# Mutating a nanobody against Alicyclobacillus DinB

Target, damage-inducible protein DinB from Alicyclobacillus (possibly a single domain): MERSTYDWVRQSRSVLLDFCAELKPEDLTRQLGGFGWSSVRNTLIHMAECYSAWLGSFLLDRTKNPFMTNDELGLIDLDGVRRQFEVVDDLVNDFFNEFGSGMTQPITRTIPWRESEVLTASPRQLFMHSITHEFHHKGQVVSMMRQMGYVPPDTDLLRTN

Starting nanobody (VHH): EVKLVESGGGLVQPGGSLRLSCAASGSIFSELVVGWYRQTPGKQRDLVADINVYLRIFYGDSVKGRFTISRDNTKNTVYLQMNSLKPEDTAVYYCYGKTDWDDEYWGQGTQVTVSS

Predicted complex (target, then binder):
């Protein structure tokens, strides 16, 4: 798993976030049923928090609580979303620096934000989990935008490089 | 695997109240978006309400102000308090759960009938 694969993820994300600047401010936070995370803003932060949880907390051991509170999330605007993904970019850089030579070596530990759950996974599995999770929820964000009457951009990884 | 079992349906007069419960088996309940759909014969299921892992709630427009959803993660249970019931609320009510990856779980349904 090469560092350059994350550049493709970032380029797709950048297209999506640039389009979010074109949404009406009330549509960024509009609650929509059936999506689990309710709004575009909440889903975007959830996408970032998956990296914070698995890379920042589980692998790099920087916190036991990688998630925003509801009050903190309620204060987040688009600039806040961009800043959260900048923190994620720094975490991904640190992940490659720390685990680049041990990508396939399994790690067994208690999940820091879950009281008794033990997980065995390699750094490569957790990085792939975080990427595929982001793209899963990117699909939901695009669907939310369509429900609100927008024509979202093409975020296909093969078309955003 | 998650199994969802509804209870609390029945016959009630217009203006009355019912409380639906849905008990979940399995260890992942606290990780689910949970909620309720309802279906009348010949129509698709409509979202009534859901509540996510951070207790954020969505209500369908036709039930806002009359229905209240809640969850108790220690009992693996989601509740729907239905007040000011109308004949239009007559339906089969399905408990619903969804993982962060859109794996869906459905209960068997419970009939709610609002008539004099």
């Amino acid at each position: 798993m090469e560092r350059s694969t994350y550049d493709w993820v970032r380029q797709s994300r950048s297209v999506l976030l640039d389009f979010c600047a074109e949404l009406k401010p009330e549509d960024l936070t509009r609650q929509l049923g059936g999506f689990g995370w309710s709004s575009v803003r909440n889903t975007l932060i959830h996408m970032a928090e998956c990296y914070s949880a698995w890379l920042g907390s589980f692998l790099l051991d920087r916190t036991k609580n990688p998630f925003m509170t509801n009050d903190e999330l309620g204060l987040i605007d688009l600039d806040g979303v961009r800043r959260q993904f900048e923190v994620v970019d720094d975490l991904v850089n640190d992940f490659f620096n720390e685990f680049g030579s041990g990508m396939t070596q399994p790690i067994t530990r208690t999940i820091p934000w879950r009281e008794s759950e033990v997980l065995t996974a390699s750094p490569r599995q957790l990085f792939m989990h975080s990427i595929t999770h982001e793209f899963h929820h990117k699909g939901q964000v695009v669907s939310m935008m369509r429900q609100m009457g927008y024509v979202p951009p093409d975020t296909d990884l093969l078309r955003t490089n | 695997e998650v199994k969802l079992v509804e209870s609390g349906g029945g016959l009630v007069q217009p203006g009355g109240s019912l409380r639906l419960s849905c008990a979940a088996s399995g260890s992942i309940f606290s990780e689910l978006v949970v909620g309720w759909y309802r279906q009348t014969p010949g129509k698709q299921r409509d979202l009534v309400a859901d509540i996510n892992v951070y207790l954020r709630i969505f209500y369908g427009d036709s039930v806002k102000g009359r229905f209240t959803i809640s969850r108790d993660n220690t009992k693996n249970t989601v509740y729907l308090q239905m007040n000011s019931l109308k004949p239009e609320d007559t339906a089969v009510y399905y408990c619903y759960g969804k993982t962060d990856w859109d794996d869906e779980y459905w209960g068997q349904g419970t009939q709610v009938t609002v008539s004099s």

Numbering is sequential along each chain and follows no antibody scheme. All structures and binding effects are computed rather than measured, and may be mistaken.

The site combines target loops and helices. Binder CDR2 lies along the target's glycine-rich loop, Gln31 to Ser38, and reaches target Asn70 and Leu73. In CDR3, binder Asp100, Trp101 and Asp102 meet a helical patch that includes target His46, His129, His133, His136, His137 and Gln140. Each variant is compared with the parent sequence, meaning the best design so far.

## 1. p.Tyr54Glu/p.Asp100Lys/p.Asp102Asn

The binder bearing these mutations is predicted to engage the target far less tightly than the parent sequence does. In the parent, Tyr54 rests on target Trp37, Asp100 hydrogen-bonds into the histidine patch, and Asp102 bonds to target His136 and Gln140. The variant cannot be placed reliably. Losing negative charge beside the histidines is a plausible cause, but the mutations' effects cannot be separated.

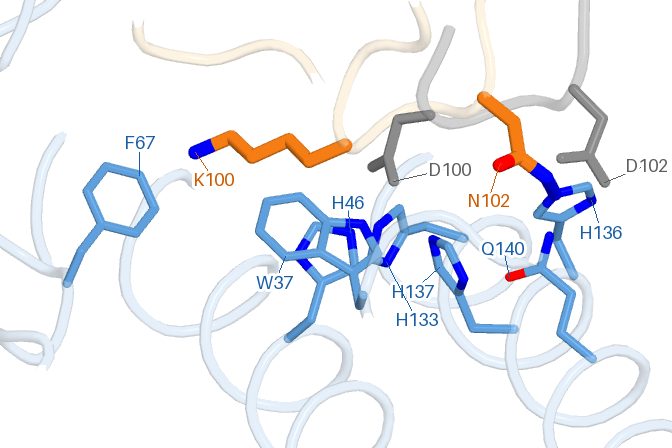
p.Asp100Lys/p.Asp102Asn near target His46, His133, His136 and His137, with old side chains gray, new ones orange and target residues blue. The close-ups each come from a single predicted structure, whose polar contacts are dashed; the text counts only contacts that most of the models share.

## 2. p.Asp102Thr

Here's the takeaway for p.Asp102Thr: predicted binding deteriorates. Threonine still lies against target His136 but loses the aspartate's hydrogen bonds to that residue and to target Gln140. The backbone of binder Asp100 also releases target His137. A short, neutral side chain apparently cannot stand in for the carboxylate, and Asp102 stays.

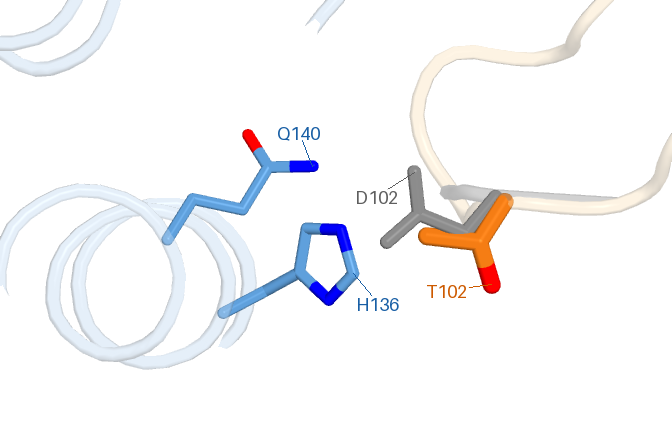
p.Asp102Thr beside target His136 and Gln140.

## 3. p.Arg56Leu

annotation // p.Arg56Leu // probably a better binder, as modelled.

Binder Arg56, in CDR2, hydrogen-bonds to target Asn70 and lies against it and Leu73. Leucine gives up the bond and the Leu73 contact, remains against Asn70 and gains target Trp37. Nonpolar contact with the indole may be worth more than a hydrogen bond from a flexible arginine. This variant becomes the parent sequence.

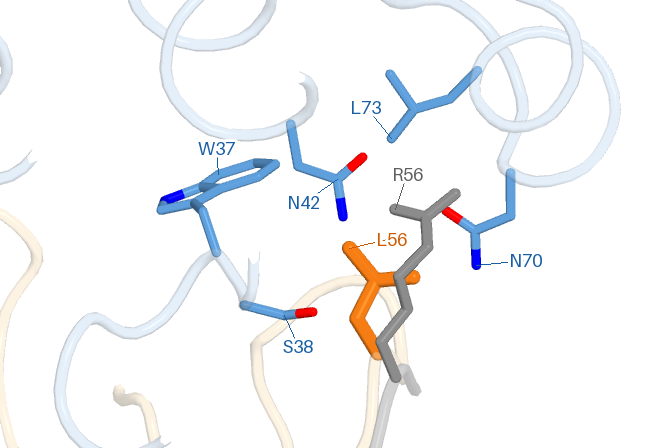
p.Arg56Leu among target Trp37, Asn70 and Leu73.

## 4. p.Ile57Arg/p.Phe58Ile/p.Asp100Gly

With these mutations, the binder is expected to hold the target far less tightly than the parent sequence does. Binder Ile57 only grazes target Gln31, whereas Phe58 covers target Gln31 to Gly33 and Asp100 bonds to target Trp37, His46, His133 and His137. No dependable arrangement emerges for the variant. Removing the ring or the carboxylate could each be costly, and none of the mutations is kept.

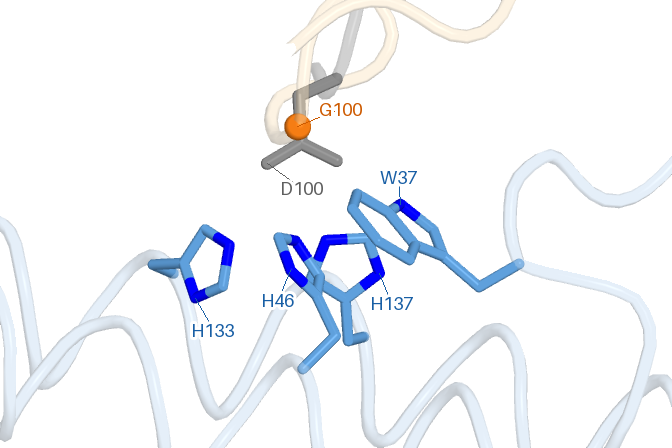
p.Asp100Gly with target Trp37, His46, His133 and His137.

## 5. p.Asp50Gly/p.Asp100Thr/p.Asp102His

The takeaway for this combination: computed binding deteriorates sharply. Binder Asp50, in CDR2, makes only faint contact with target Gly34, while the CDR3 aspartates hydrogen-bond to the histidine patch. Threonine and histidine are polar but lack their negative charge. That may explain the drop, although the variant's position is too uncertain to assign new contacts.

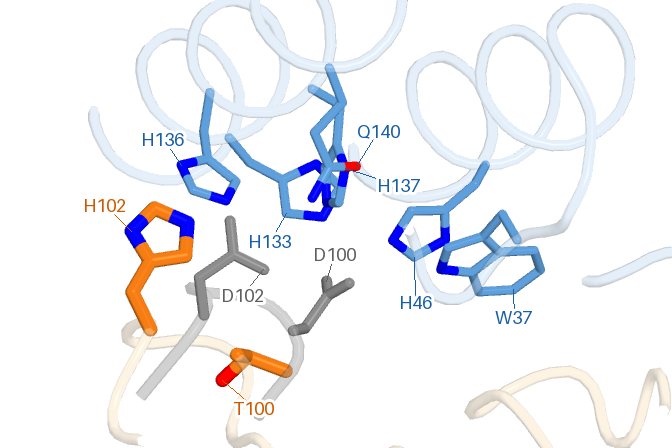
p.Asp100Thr/p.Asp102His superimposed on the parent's pose, near target His46, His133, His136 and Gln140.

## 6. p.Phe58Ala

annotation // p.Phe58Ala // predicted to be a far worse binder.

The CDR2 phenyl ring covers target Gln31, Leu32 and Gly33, whereas alanine merely brushes target Ser38. Binder framework residue Leu47 also leaves target Gly33, and binder Lys98 loses its bond to the target Gly34 backbone. Glycine-rich loops expose backbone for a flat ring to lie on, and Phe58 seems to steady its neighbours this way.

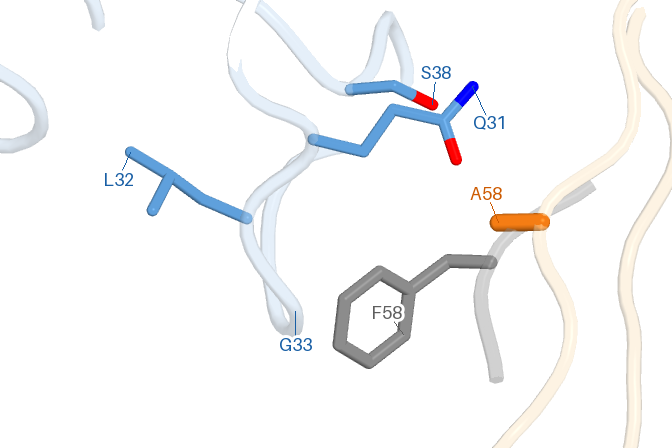
p.Phe58Ala alongside target Gln31, Leu32, Gly33 and Ser38.

## 7. p.Asp102Tyr

The binder bearing p.Asp102Tyr is modelled as engaging the target far less tightly than the parent sequence does. A bulky phenol replaces the carboxylate that bonds to target His136 and Gln140, and no trustworthy pose results. The penalty exceeds threonine's, suggesting that bulk adds to the cost of removing the acid.

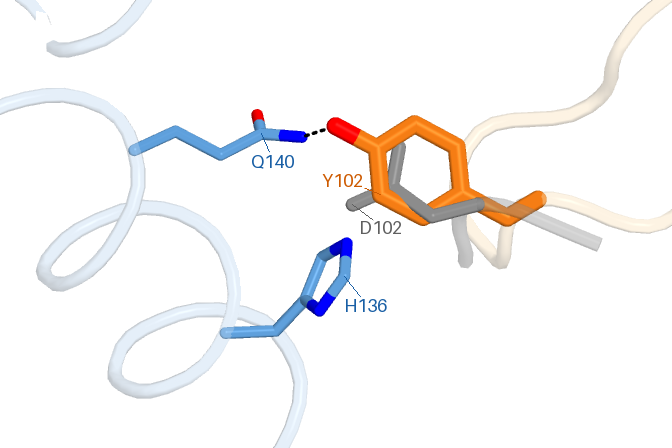
p.Asp102Tyr next to target His136 and Gln140.

## 8. p.Tyr54Val

Here's the takeaway for p.Tyr54Val: predicted binding improves. Like tyrosine, valine at this CDR2 position rests on target Trp37 and bonds through its backbone to target Asn70. Elsewhere, binder Val33 eases away from target Gly36. These contacts do not explain the gain, but they indicate that an aromatic ring is dispensable here. Val54 joins Leu56 in the parent sequence.

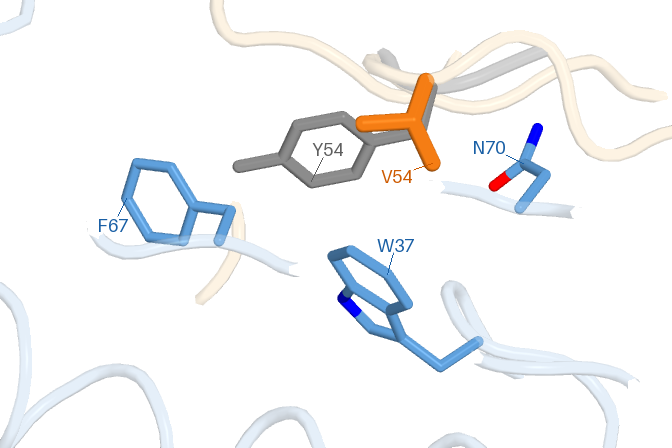
p.Tyr54Val with target Trp37, Phe67 and Asn70.

## 9. p.Val33Tyr/p.Asn52Val/p.Asp100Arg

annotation // p.Val33Tyr/p.Asn52Val/p.Asp100Arg // expected to be a far worse binder.

In the parent, Val33 of CDR1 skims target Gly36, Asn52 bonds to that glycine's backbone, and Asp100 bonds to the target histidines. The variant, which has no reliable placement, adds bulk at the first position, removes the amide at the second and reverses the charge at the third. Any of these could contribute.

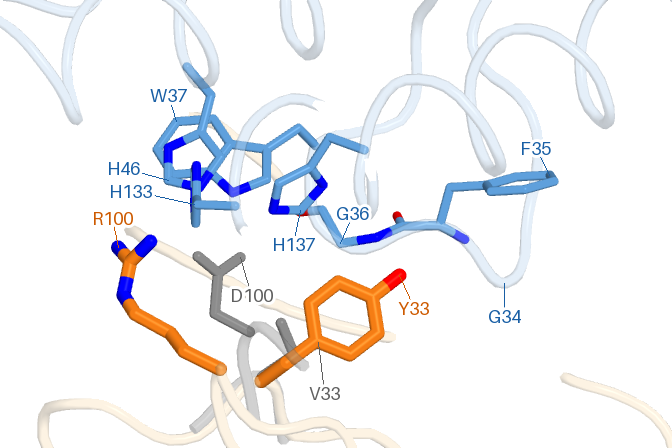
p.Val33Tyr/p.Asp100Arg superimposed on the parent's pose, with target Gly34 to Trp37, His46, His133 and His137.

## 10. p.Lys98Met

The binder bearing p.Lys98Met is predicted to engage the target about as tightly as the parent sequence does. This CDR3 lysine hydrogen-bonds to the target Gly34 backbone, while methionine only lightly meets target Gly34 and Gly36. Binder Asp102 also loses its bond to target His136. These bonds may offer little net benefit over bonding to water. The parent keeps Lys98.

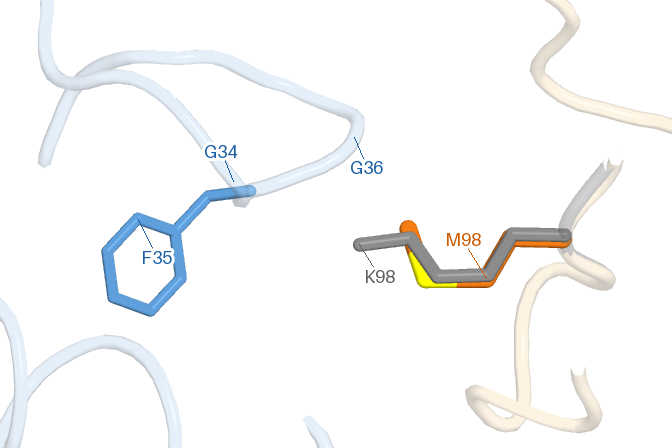
p.Lys98Met beside target Gly34, Phe35 and Gly36.

## 11. p.Leu56Phe

The takeaway for p.Leu56Phe: modelled binding deteriorates. Leucine sits against target Trp37 and Asn70, but phenylalanine lies on target Gln31 instead. Binder Phe58 loses that glutamine, and binder Leu47 loses target Gly33. Binder Asn52 gains contacts with target Phe35, Gly36 and Ser38, apparently too little to compensate. Shape seems to matter as well as hydrophobicity, and Leu56 stays.

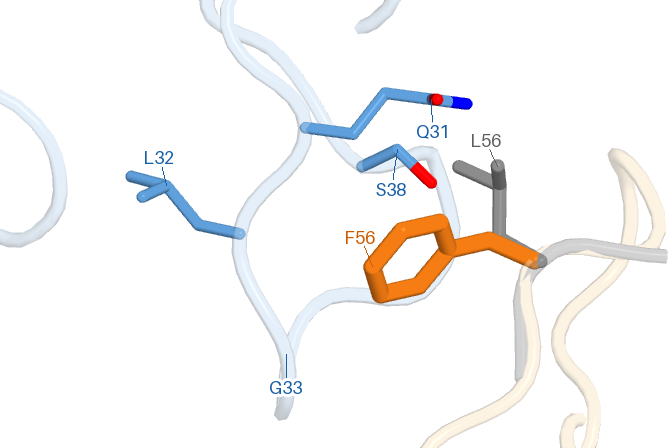
p.Leu56Phe near target Gln31, Leu32, Gly33 and Ser38, with the parent superimposed on the variant's pose.

## 12. p.Asp50Arg/p.Asp100Thr/p.Asp102His

annotation // p.Asp50Arg/p.Asp100Thr/p.Asp102His // computed to be a far worse binder.

This repeats the CDR3 mutations of variant 5, now with arginine at binder position 50 near target Gly34. Again the binder cannot be positioned with confidence. Similar results with glycine and arginine point toward the shared loss of the histidine-facing aspartates, although both residues at position 50 could also be harmful.

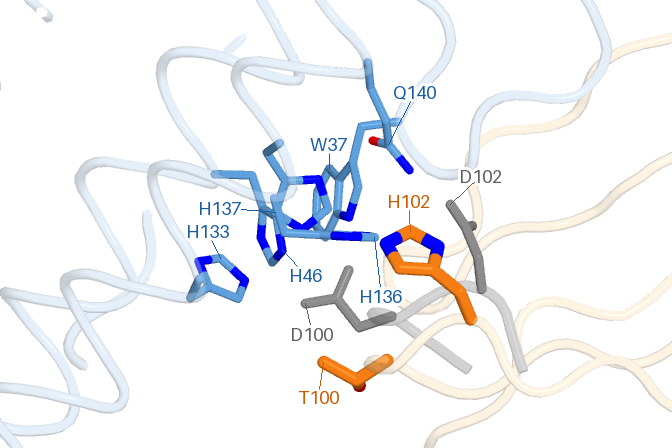
p.Asp100Thr/p.Asp102His overlaid on the parent's pose, among target His46, His133, His136, His137 and Gln140.

## 13. p.Asp102Trp

With p.Asp102Trp, the binder is expected to engage the target far less tightly than the parent sequence does. The indole lies against target Phe35, His136 and Gln140, and binder Val33 settles back onto target Gly36, but the aspartate's hydrogen bonds are gone. Taken with threonine and tyrosine, this suggests that extra surface contact cannot replace a compact, charged acceptor.

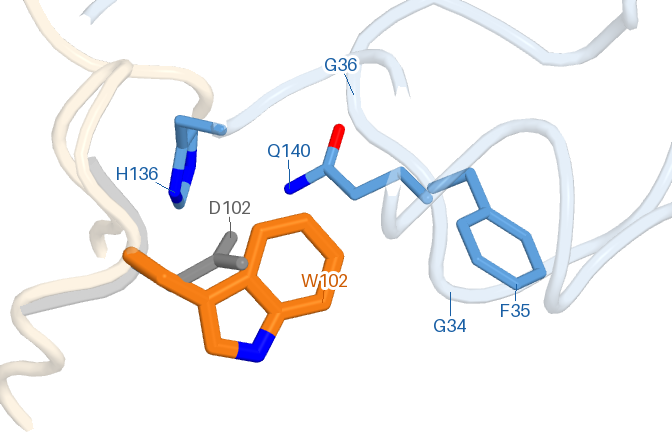
p.Asp102Trp with target Phe35, His136 and Gln140.

## 14. p.Phe58Lys

Here's the takeaway for p.Phe58Lys: predicted binding deteriorates. Where the ring covers target Gln31 to Gly33, lysine finds no lasting partner, and the binder shifts. Binder Leu47 leaves target Gly33, and Val54 loses its backbone bond to target Asn70. New bonds form from binder Ser27 to target Glu117 and from binder Asn52 to the target Phe35 backbone. As with alanine, the missing ring is the likely cost.

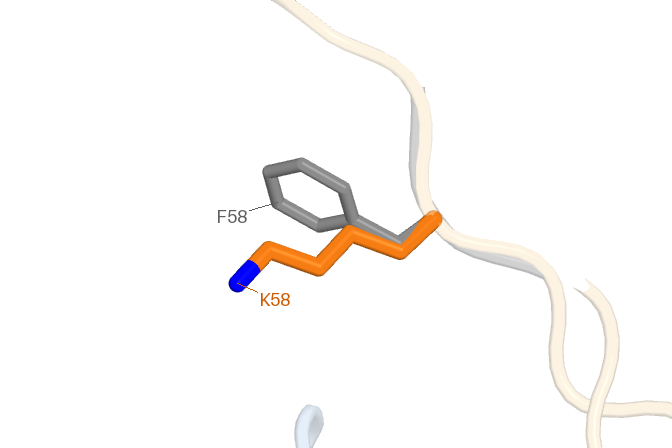
p.Phe58Lys with the parent overlaid on the variant's pose and no target residue near enough to draw.

## 15. p.Val33Leu/p.Val54Arg/p.Ile57Thr

annotation // p.Val33Leu/p.Val54Arg/p.Ile57Thr // probably a better binder, as modelled.

Binder Arg54 retains valine's contact with target Trp37 and its backbone bond to Asn70. It adds a salt bridge to target Glu49, contact with Leu73, and hydrogen bonds to Asn70 and the Met68 backbone. Arginine suits such a mixed surface because it has a nonpolar stem and a charged tip.

Binder Leu33 spreads across target Gly34 to Gly36, where valine only skims Gly36. Binder Thr57, like isoleucine, hardly meets target Gln31. Binder Asp50 gains a bond to the target Gly34 backbone, while Phe58 loses target Gln31 and Asp102 loses its bond to target His136. Arg54 and Leu33 are plausible contributors, but neither is tested alone. All three mutations enter the parent sequence.

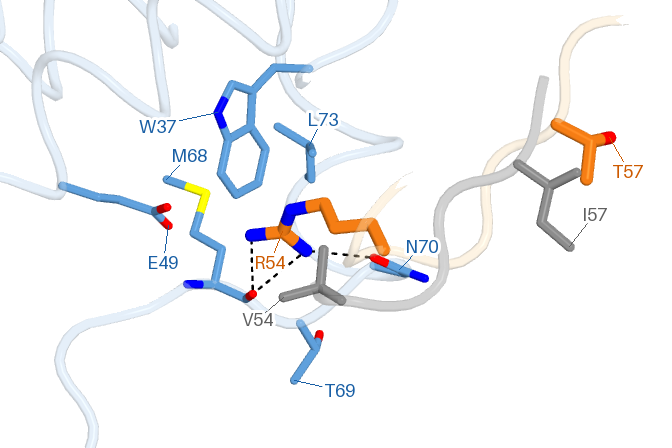
p.Val54Arg/p.Ile57Thr with target Trp37, Glu49, Met68, Asn70 and Leu73.

## 16. p.Asp50Tyr

The binder bearing p.Asp50Tyr is predicted to engage the target less tightly than the parent sequence does. Tyrosine trades the bond to the target Gly34 backbone for bonds to the target Phe35 backbone and Ser38, and binder Leu33 loses Gly34. Binder Glu31 gains a salt bridge with target Arg114 but also approaches the like-charged target Glu117. Disturbing the fit around Gly34 may outweigh the new bonds, and Asp50 stays.

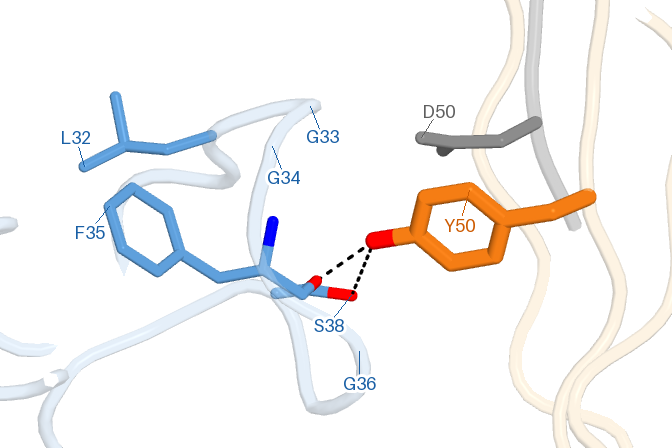
p.Asp50Tyr beside target Gly34, Phe35 and Ser38.

## Final design and what the target wants

The best design is variant 15, which carries p.Val33Leu/p.Tyr54Arg/p.Arg56Leu/p.Ile57Thr relative to the start. Its interface is confidently modelled, and it is predicted to bind far better than the starting nanobody.

Final sequence: EVKLVESGGGLVQPGGSLRLSCAASGSIFSELLVGWYRQTPGKQRDLVADINVRLLTFYGDSVKGRFTISRDNTKNTVYLQMNSLKPEDTAVYYCYGKTDWDDEYWGQGTQVTVSS

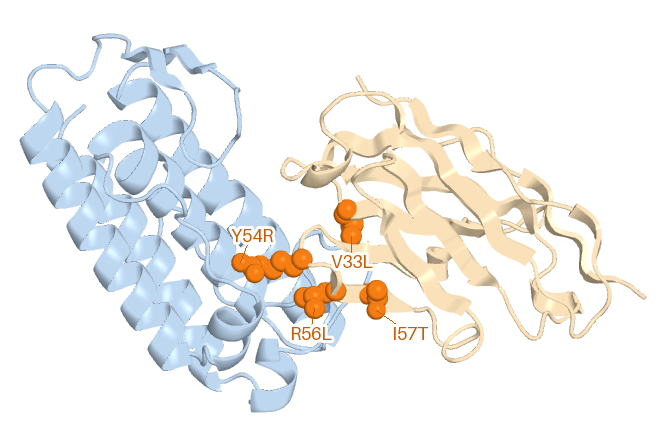
The whole final complex, with the target pale blue, the binder pale orange and side chains that differ from the start as orange spheres.

At the target's histidine patch, the predictions favor keeping binder Asp100, Trp101 and Asp102. The evidence is most direct for Asp102, which bonds to target Gln140 and outperforms every single replacement tried. Asp100 is extensively hydrogen-bonded and every variant lacking it fares far worse, but it never changes alone. The case for Trp101 rests on contacts only.

Along the glycine-rich loop, they favor an aromatic ring at binder position 58, accompanied in the final model by nonpolar Leu33 and Leu47 and by Asp50 and Asn52 bonding to the target backbone. Binder position 98 tolerates methionine. Near target Trp37, leucine is preferred over arginine or phenylalanine at binder position 56, although it is not among the final model's main contacts. At binder position 54, valine improves on tyrosine, and the best combination has an arginine reaching target Glu49.

The predictions argue against removing the CDR3 acids at positions 100 and 102, putting aromatic bulk at 50, 56 or 102, and replacing Phe58 with a small or charged residue.